# Designing a minibinder against a Bacteroidota cAMP-binding domain

The target is a cAMP-binding domain from Bacteroidota, of the kind found in CRP and in regulatory subunits of cAMP-dependent protein kinases.

Target sequence: MNYNNLTICPLFKDMNKEEHDQFLQRNVKAVINYKKGETVVRQGEVINYMYLLVKGIVRTQMITQEGNAVEIEMLEAVMPLAPAFIFANNNKYPVDVITMEPCTFLKIPKSDWLNEMIHNEKLMINFLTLNSNLAVFLSMKLQMISLKSLKYKLAIFLLEKTTPEKNYFILKRTRTQLAEYFGVQRPSLARTIKEFENEGIIKTDGRIITILDRNKLTRI

The site spans strands, loops and a helical face, mixing hydrophobic patches with charged side chains. The binder is a helical protein of 67 residues.

Starting binder: RDFFSLSDDRFRAYVYAFEQLYNLTQRAQNGTISKERFRRAIVRLSRVLGPESLEEFEELEDYLFGR

In silico complex, binder last:
Amino acid sequence: MNYNNLTICPLFKDMNKEEHDQFLQRNVKAVINYKKGETVVRQGEVINYMYLLVKGIVRTQMITQEGNAVEIEMLEAVMPLAPAFIFANNNKYPVDVITMEPCTFLKIPKSDWLNEMIHNEKLMINFLTLNSNLAVFLSMKLQMISLKSLKYKLAIFLLEKTTPEKNYFILKRTRTQLAEYFGVQRPSLARTIKEFENEGIIKTDGRIITILDRNKLTRI
Amino acid sequence: RDFFSLSDDRFRAYVYAFEQLYNLTQRAQNGTISKERFRRAIVRLSRVLGPESLEEFEELEDYLFGR
């Protein structure tokens, strides 16, 4: 009744009306309602349920090491809570989930959720696809973060090879060997070196690398 | 190296923040989130992932919503 059109959520892609209605009927006992401002789950709590937000809006937050609450995102129905963590070996909620208005969830026991997937290939494939796509997405974003880390690694390397009094050195490694040394692809290294040149930080002449602005290099 | 030296709680928070970014990206591709709401979300996510990530997320925003 508060959960029409589950197919907005990718987990329920390609479910017809009958499958949709039967899923809701089998899980009618899992329906749980929250008022505004209630905590659904707490960061660090062991995940024993598949929580599906079917009506309303929640906010999520993380408590930092300093003890501060940092709001991460608002979730709108229809949305599972932390689906990537449900079957992880260290299966704990990464965030607090707090309602921003009256909300309805399906609070499905983990074993019942597994049974739903075992008996509906569409649901199983959709869950696998969601987590697989997240893994691919995360891999691509980690590569982007590695490029920023590469600027730092290159800066340290250049600083170690020079002093304020001797602002140049001869690079003994090839571009390929240096990329391998930093654990990155050769095009990533080439792009970073070009960025340092364009910013006026270094000049390259064959294997000779000259530091043009040491202060910029130290601030990276 | 620096990323993987984080505490288990921080690493889990990073994974979760990327999960939210992925969800937002899907909603943008499906037309189910406005550019303004997407912008506010990536600002919040950058507070977890580090302020340098905001520039990258703004590039993603430009790609997803076009010029």

All structures and outcomes here are computed, and no affinity is measured. Each round mutates the template, meaning the best design so far, and is compared with it. Residues are numbered along their own chains, and mutations are always in the binder.

## Round 1: V15R+Y16N+F18M+R47L

V15R+Y16N+F18M+R47L weakens predicted binding. The variant cannot be placed reliably, so only the old contacts are informative. Binder Y16 fills a pocket of target T60, I72, A82, F85, P94 and V95. Binder V15 rests on target F85, F18 on target L138, K141 and I145, and R47 on target V70. Trading the pocket's ring for a small amide and putting a charge beside it are plausible costs, though neither is isolated. The template stays.

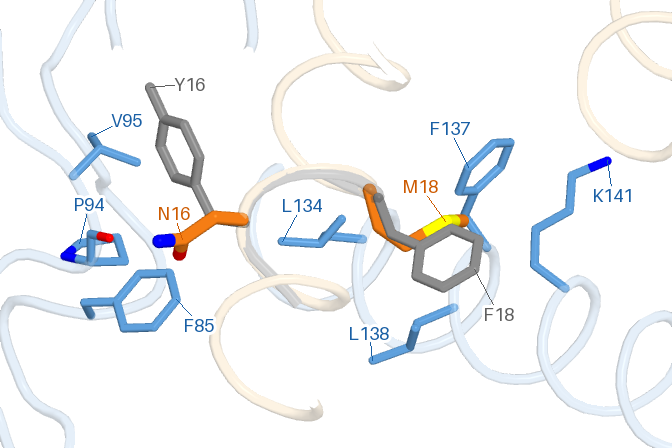
Y16N and F18M, laid onto the earlier pose near target F85, P94, V95 and L138, with old side chains gray, new ones orange and target residues blue. Each close-up shows one of several predicted models, with close polar atoms joined by dashes; only those that persist from model to model count as bonds in the text.

## Round 2: R12V+Y22F+R37T+R44S

Computationally, the binder carrying R12V+Y22F+R37T+R44S compares unfavorably with the template. Its pose is uncertain. In the template, binder R37 and R44 form salt bridges with target E76 and E73, binder Y22 hydrogen-bonds to target N133, and binder R12 lies against target F85. Removing both positive charges facing the acidic strand may matter, but the effects cannot be separated. None is kept.

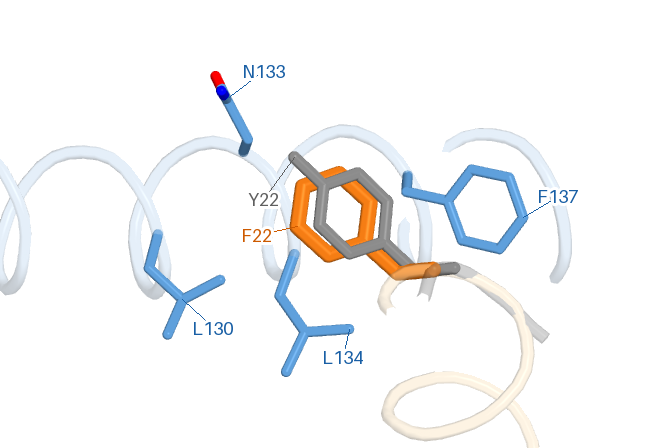
Y22F beside target L130, N133, L134 and F137.

## Round 3: F18L+Y22V

For F18L+Y22V, the predicted affinity flag is up. Both helix 1 rings become smaller aliphatic groups. Binder L18 keeps target L138 and K141 but lets go of I145. Binder V22 still meets target N133, L134 and F137, without the hydrogen bond.

The pose shifts, and binder R12 gains a hydrogen bond to the target N90 backbone, while the binder's D8 hydrogen bond and R27 salt bridge are among the losses. Less bulk may let helix 1 settle better against the target helix. Both mutations enter the template.

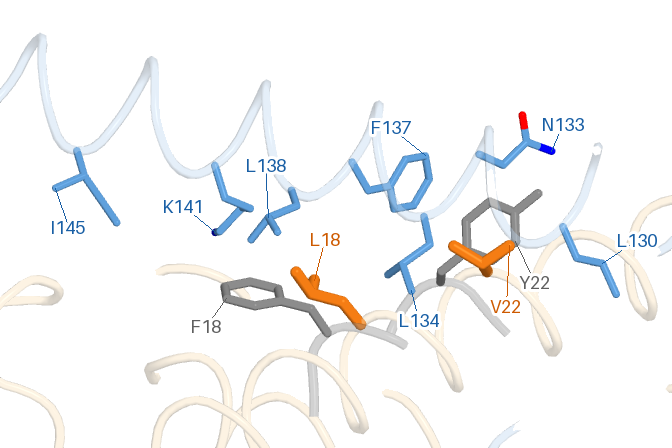
F18L and Y22V along target N133, L134, F137, L138 and K141.

## Round 4: V22A+A41I

With V22A+A41I in place, the target is predicted to be engaged less well than by the template. No dependable pose emerges. Alanine would offer target N133, L134 and F137 less surface than binder V22 does. In helix 2, isoleucine would add nonpolar bulk where binder A41 just grazes target E73. Either could be responsible, and both are dropped.

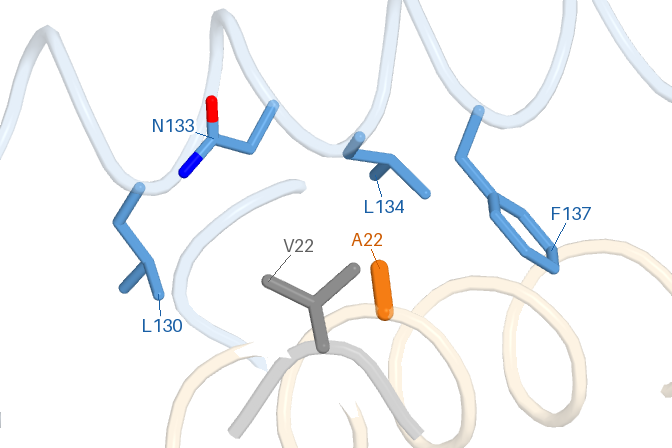
V22A facing target L130, N133, L134 and F137.

## Round 5: Q26M+A41S

Q26M+A41S improves predicted binding. Binder Q26 reaches only target P10, whereas methionine also covers T129 and L130, a largely nonpolar patch suited to its flexible chain. Binder S41 turns a marginal contact with target E73 into a hydrogen bond. Nearby, binder N30 picks up target K13. Each mutation adds a sensible interaction, so the credit is shared and both are carried forward.

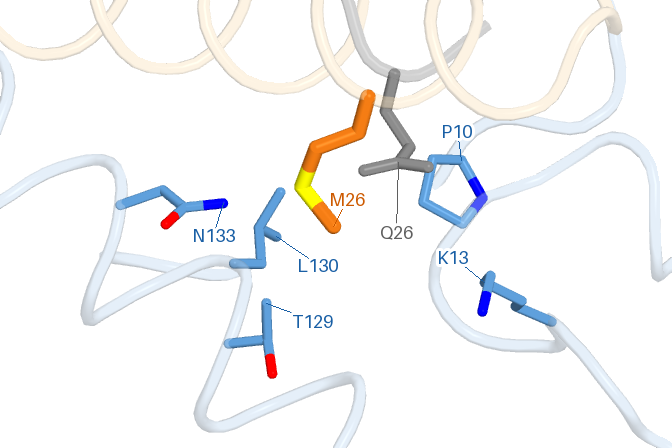
Q26M among target P10, K13, T129 and L130.

## Round 6: V15L+Y16F+K35R+R37K

In the calculation, V15L+Y16F+K35R+R37K compares favorably with the template. Binder L15 keeps target F85 and extends to L134, while binder F16 lines the same pocket as tyrosine did. Binder K37 preserves the salt bridge to target E76, and position 35 has no lasting contact before or after. The longer hydrophobic reach at 15 is a possible source of the gain, as are new contacts from binder Q20 and L45 to target L75 and E73. All four are adopted.

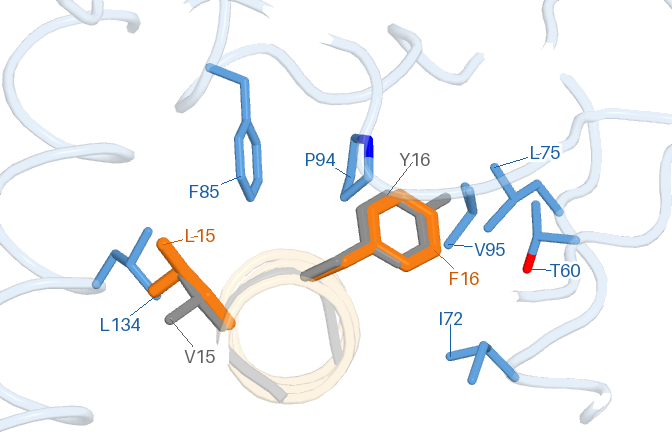
Y16F and V15L near target T60, I72, F85, P94, V95 and L134.

## Round 7: S7D+R47K

For S7D+R47K, the predicted affinity flag is flat. Binder loop residue S7 only brushes target Q65, and aspartate forms a hydrogen bond with it. Position 47 stays clear of the target with either side chain. Binder T25 and M26 lose target F137 and T129, respectively. The new bond may be offset by these losses, or worth little in competition with water. The template is unchanged.

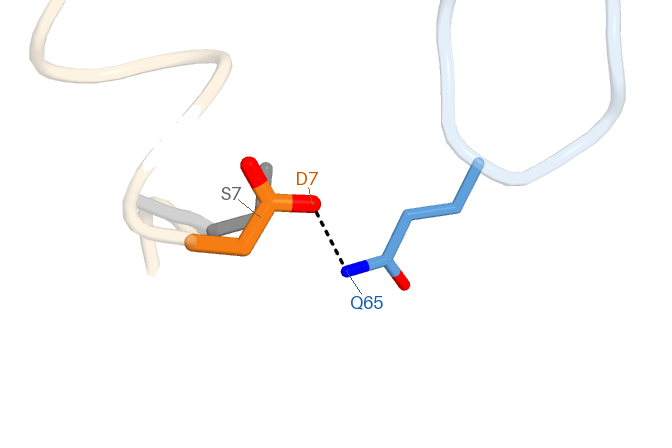
S7D next to target Q65.

## Round 8: D9P+Q20I+N30M+R47K

With D9P+Q20I+N30M+R47K in place, the modelled binder engages the target better than the template does. Binder M30 adds target P10 to the K13 contact made by asparagine. Binder I20 meets target E73 and L75 as glutamine did, with a more hydrophobic surface. Binder P9, near the start of helix 1 where proline is often tolerated, only skims the target, and K47 still has no stable contact. Extra nonpolar burial at 20 and 30 is a reasonable explanation, though not an isolated one. This variant becomes the template.

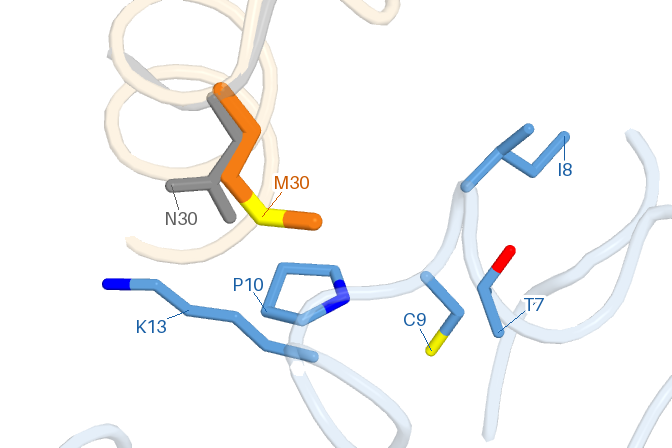
N30M beside target I8, C9, P10 and K13.

## Round 9: D2N+N23Q

D2N+N23Q has no clear effect on predicted binding. Binder position 2 stays off the interface. At 23, the longer amide keeps target M79 and exchanges P10 for P80 and L130. This looks like an even trade, and neither mutation is kept.

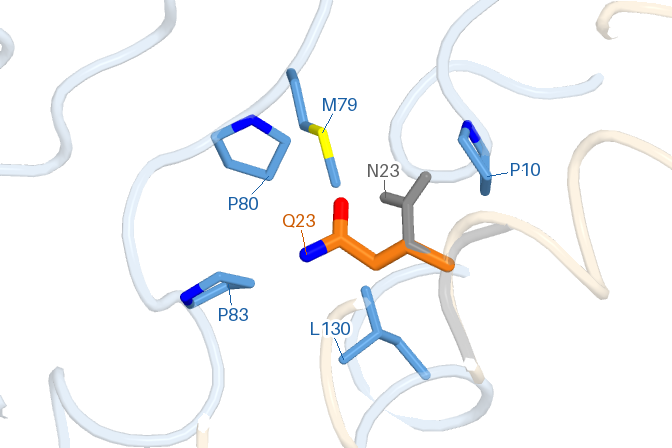
N23Q among target P10, M79, P80 and L130.

## Round 10: S7D+R12G

Computationally, the binder carrying S7D+R12G is comparable to the template. Binder R12 lies against target F85 and hydrogen-bonds to the backbone of N90 and K92. Glycine gives up those bonds and only grazes F85 and P94. Binder D7 this time merely approaches target Q65. The arginine therefore seems less important than its contacts suggest. The template stays.

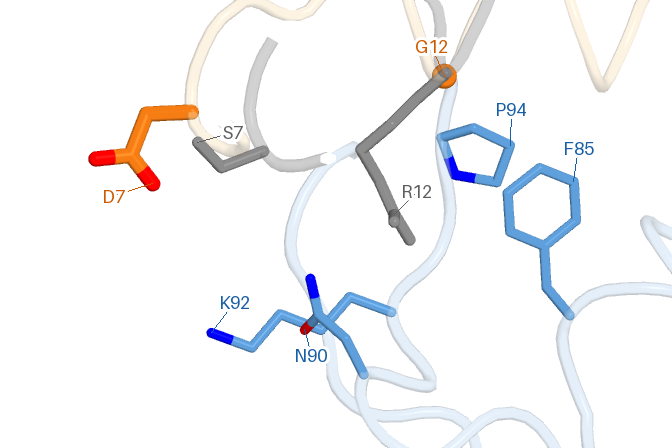
R12G and S7D, with target F85, N90, K92 and P94.

## Round 11: R12K+F16L+E19D+M26N

For R12K+F16L+E19D+M26N, the predicted affinity flag is sharply down. The model finds no trustworthy placement. Binder E19 normally lies along target A82, P83, A84 and L134 and hydrogen-bonds to the A84 backbone, which the shorter aspartate may not reach. Binder L16 would fill the pocket less fully than phenylalanine, and N26 would turn a polar group toward target P10 and L130. These are likelier causes than R12K, since even glycine is tolerated there. All are discarded.

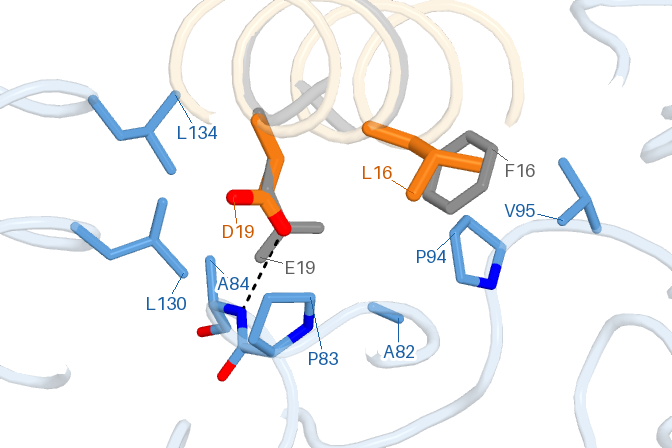
F16L and E19D near target A82, P83, A84, P94 and V95.

## Round 12: Y14Q+L21P

With Y14Q+L21P in place, predicted engagement is far worse than the template's. Binder Q14 loses tyrosine's faint contacts with target L138, K141 and I145. Binder P21 still meets target F137, as leucine did, but a mid-helix proline breaks backbone hydrogen bonding. Distortion of helix 1 would fit the losses elsewhere: binder F16 leaves target I72, and binder L18 leaves target L134. The pair is not kept.

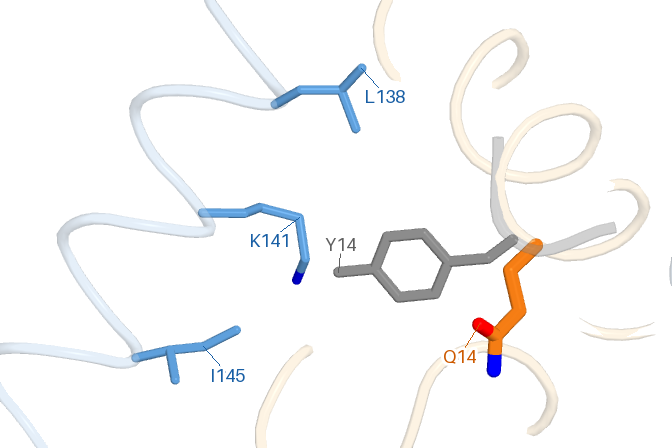
Y14Q beside target L138, K141 and I145.

## Round 13: V22E+L49H

V22E+L49H greatly weakens predicted binding. Binder V22 sits on target N133, L134 and F137. Glutamate keeps only L134 of these, moving to P83 and A84 and hydrogen-bonding to the A84 backbone, a spot binder E19 holds in the template. Binder L21 loses target F137, and H49 loses leucine's slight contact with target K141. A charge on this hydrophobic face probably displaces the helix, although L49H may contribute. The template stands.

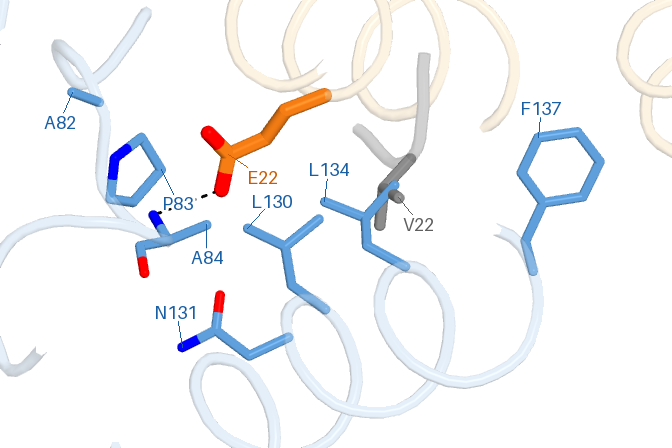
V22E near target P83, A84, L134 and F137.

## Round 14: E19V+V22T+T25M+M26I

In the model, E19V+V22T+T25M+M26I compares very unfavorably with the template. Its position on the target is unresolved. Binder V19 cannot make glutamate's side-chain hydrogen bond to target A84, and T22 brings a hydroxyl to target L134 and F137. Binder I26 has less reach than methionine toward target T129 and L130, while M25 adds bulk where threonine just brushes target F137. No single cause can be assigned, and none is retained.

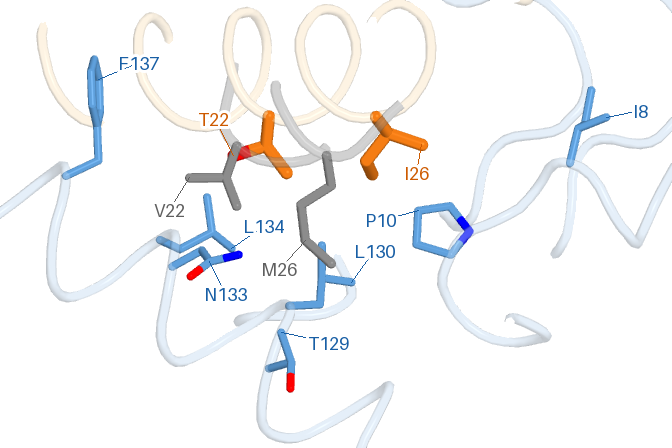
M26I and V22T facing target P10, T129, L130, L134 and F137.

## Round 15: F4Y+L6I+I20S+L24A

For F4Y+L6I+I20S+L24A, the predicted affinity flag is down. Binder Y4 loses phenylalanine's contact with target L142, and S20 hardly reaches target E73 and L75, which isoleucine covers. Binder A24 gives up a light touch on target M79, while position 6 stays marginal at target N90. Lost hydrophobic coverage is the likely cost. The template is unchanged.

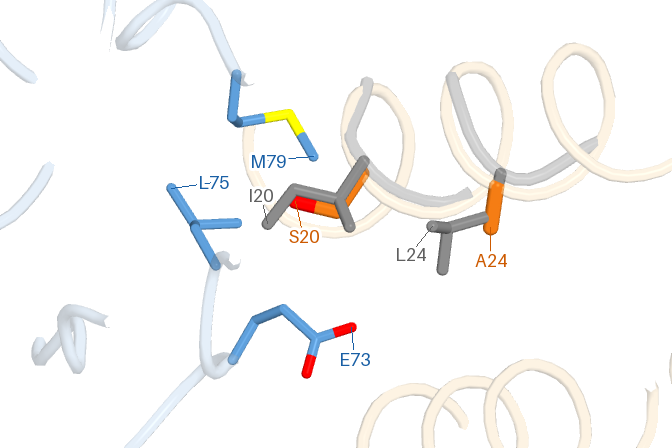
I20S and L24A near target E73, L75 and M79.

## Round 16: R10W+F16Y

With R10W+F16Y in place, the target is predicted to be engaged about as well as by the template. Binder W10 spreads over target M62, T64 and V70, where arginine only skims M62. Binder Y16 keeps the pocket and adds target F85. The contacts do not explain why the added surface brings no gain, but either ring seems acceptable at 16. Neither mutation is adopted.

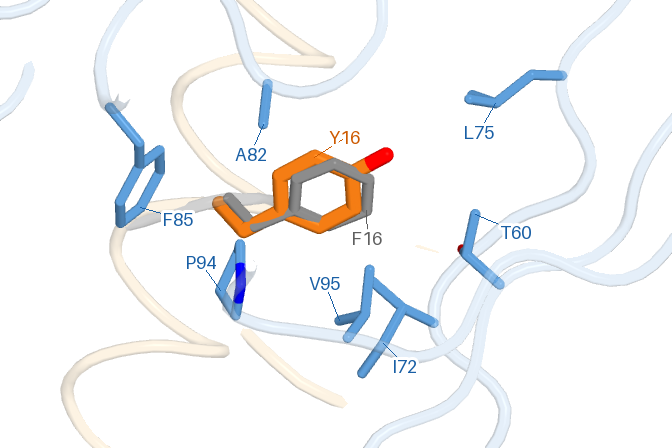
F16Y among target T60, I72, A82, F85, P94 and V95.

## Round 17: F16H+R27K+R44H+L49R

F16H+R27K+R44H+L49R weakens predicted binding by a wide margin. Binder H16 hydrogen-bonds to target T60 but loses A82, and puts a smaller, polar ring in a mostly nonpolar pocket. Binder H44 touches target E71 and E73 without arginine's salt bridge. Binder K27 keeps target P10 and gains a bond to the V78 backbone, while R49 loses leucine's slight contact with target K141. Binder L18 and E19 both come off target L134. The new hydrogen bonds apparently cannot repay these losses, and the template stays.

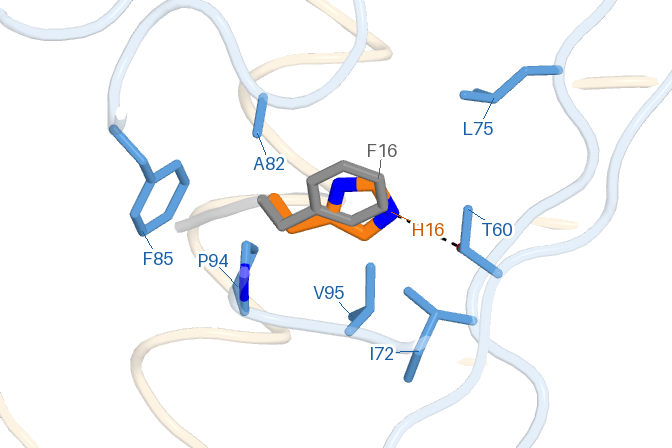
F16H among target T60, I72, A82, F85, P94 and V95.

## The best design

The round 8 template is the best overall. It has a confidently modelled interface and is predicted to bind far better than the start. It carries D9P+V15L+Y16F+F18L+Q20I+Y22V+Q26M+N30M+K35R+R37K+A41S+R47K.

Final binder: RDFFSLSDPRFRAYLFALEILVNLTMRAQMGTISREKFRRSIVRLSKVLGPESLEEFEELEDYLFGR

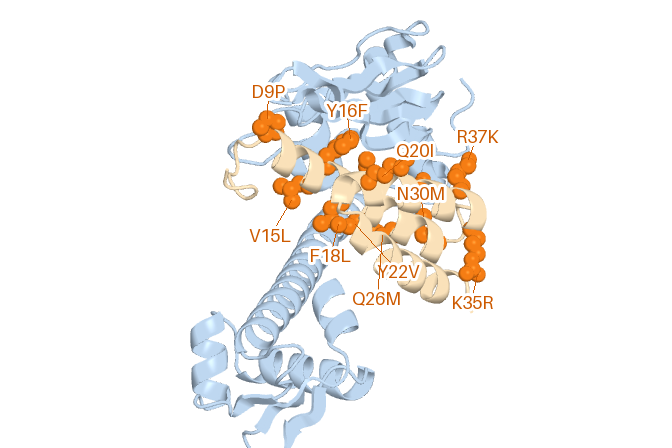
The whole final complex, with the target pale blue, the binder pale orange and side chains that differ from the start as orange spheres.

## What the target wants

Because the mutations come in groups, preferences at single positions are inferences. The predictions favor an unbroken helix 1 carrying most of the interface. Binder position 16 suits phenylalanine or tyrosine in the pocket around target I72, P94 and V95. Leucines at binder 15, 18 and 21 and valine at 22 fit the target face of L134, F137 and L138. Isoleucine at binder 20 covers target L75, and methionines at binder 26 and 30 extend the interface around target P10.

The favored polar contacts are binder E19 to the target A84 backbone, a positive residue at binder 37 for target E76, and binder S41 and R44 for target E73. Extra contacts from binder 7 and 10 bring no predicted gain, and the arginine at 12 appears dispensable.

The predictions disfavor designs with small or polar residues at binder 16 or 20, a shorter side chain at 19, alanine or a polar residue in place of V22, a proline in the middle of helix 1, or fewer positive charges facing the acidic strand. Added hydrogen bonds do not appear to make up for lost hydrophobic fit.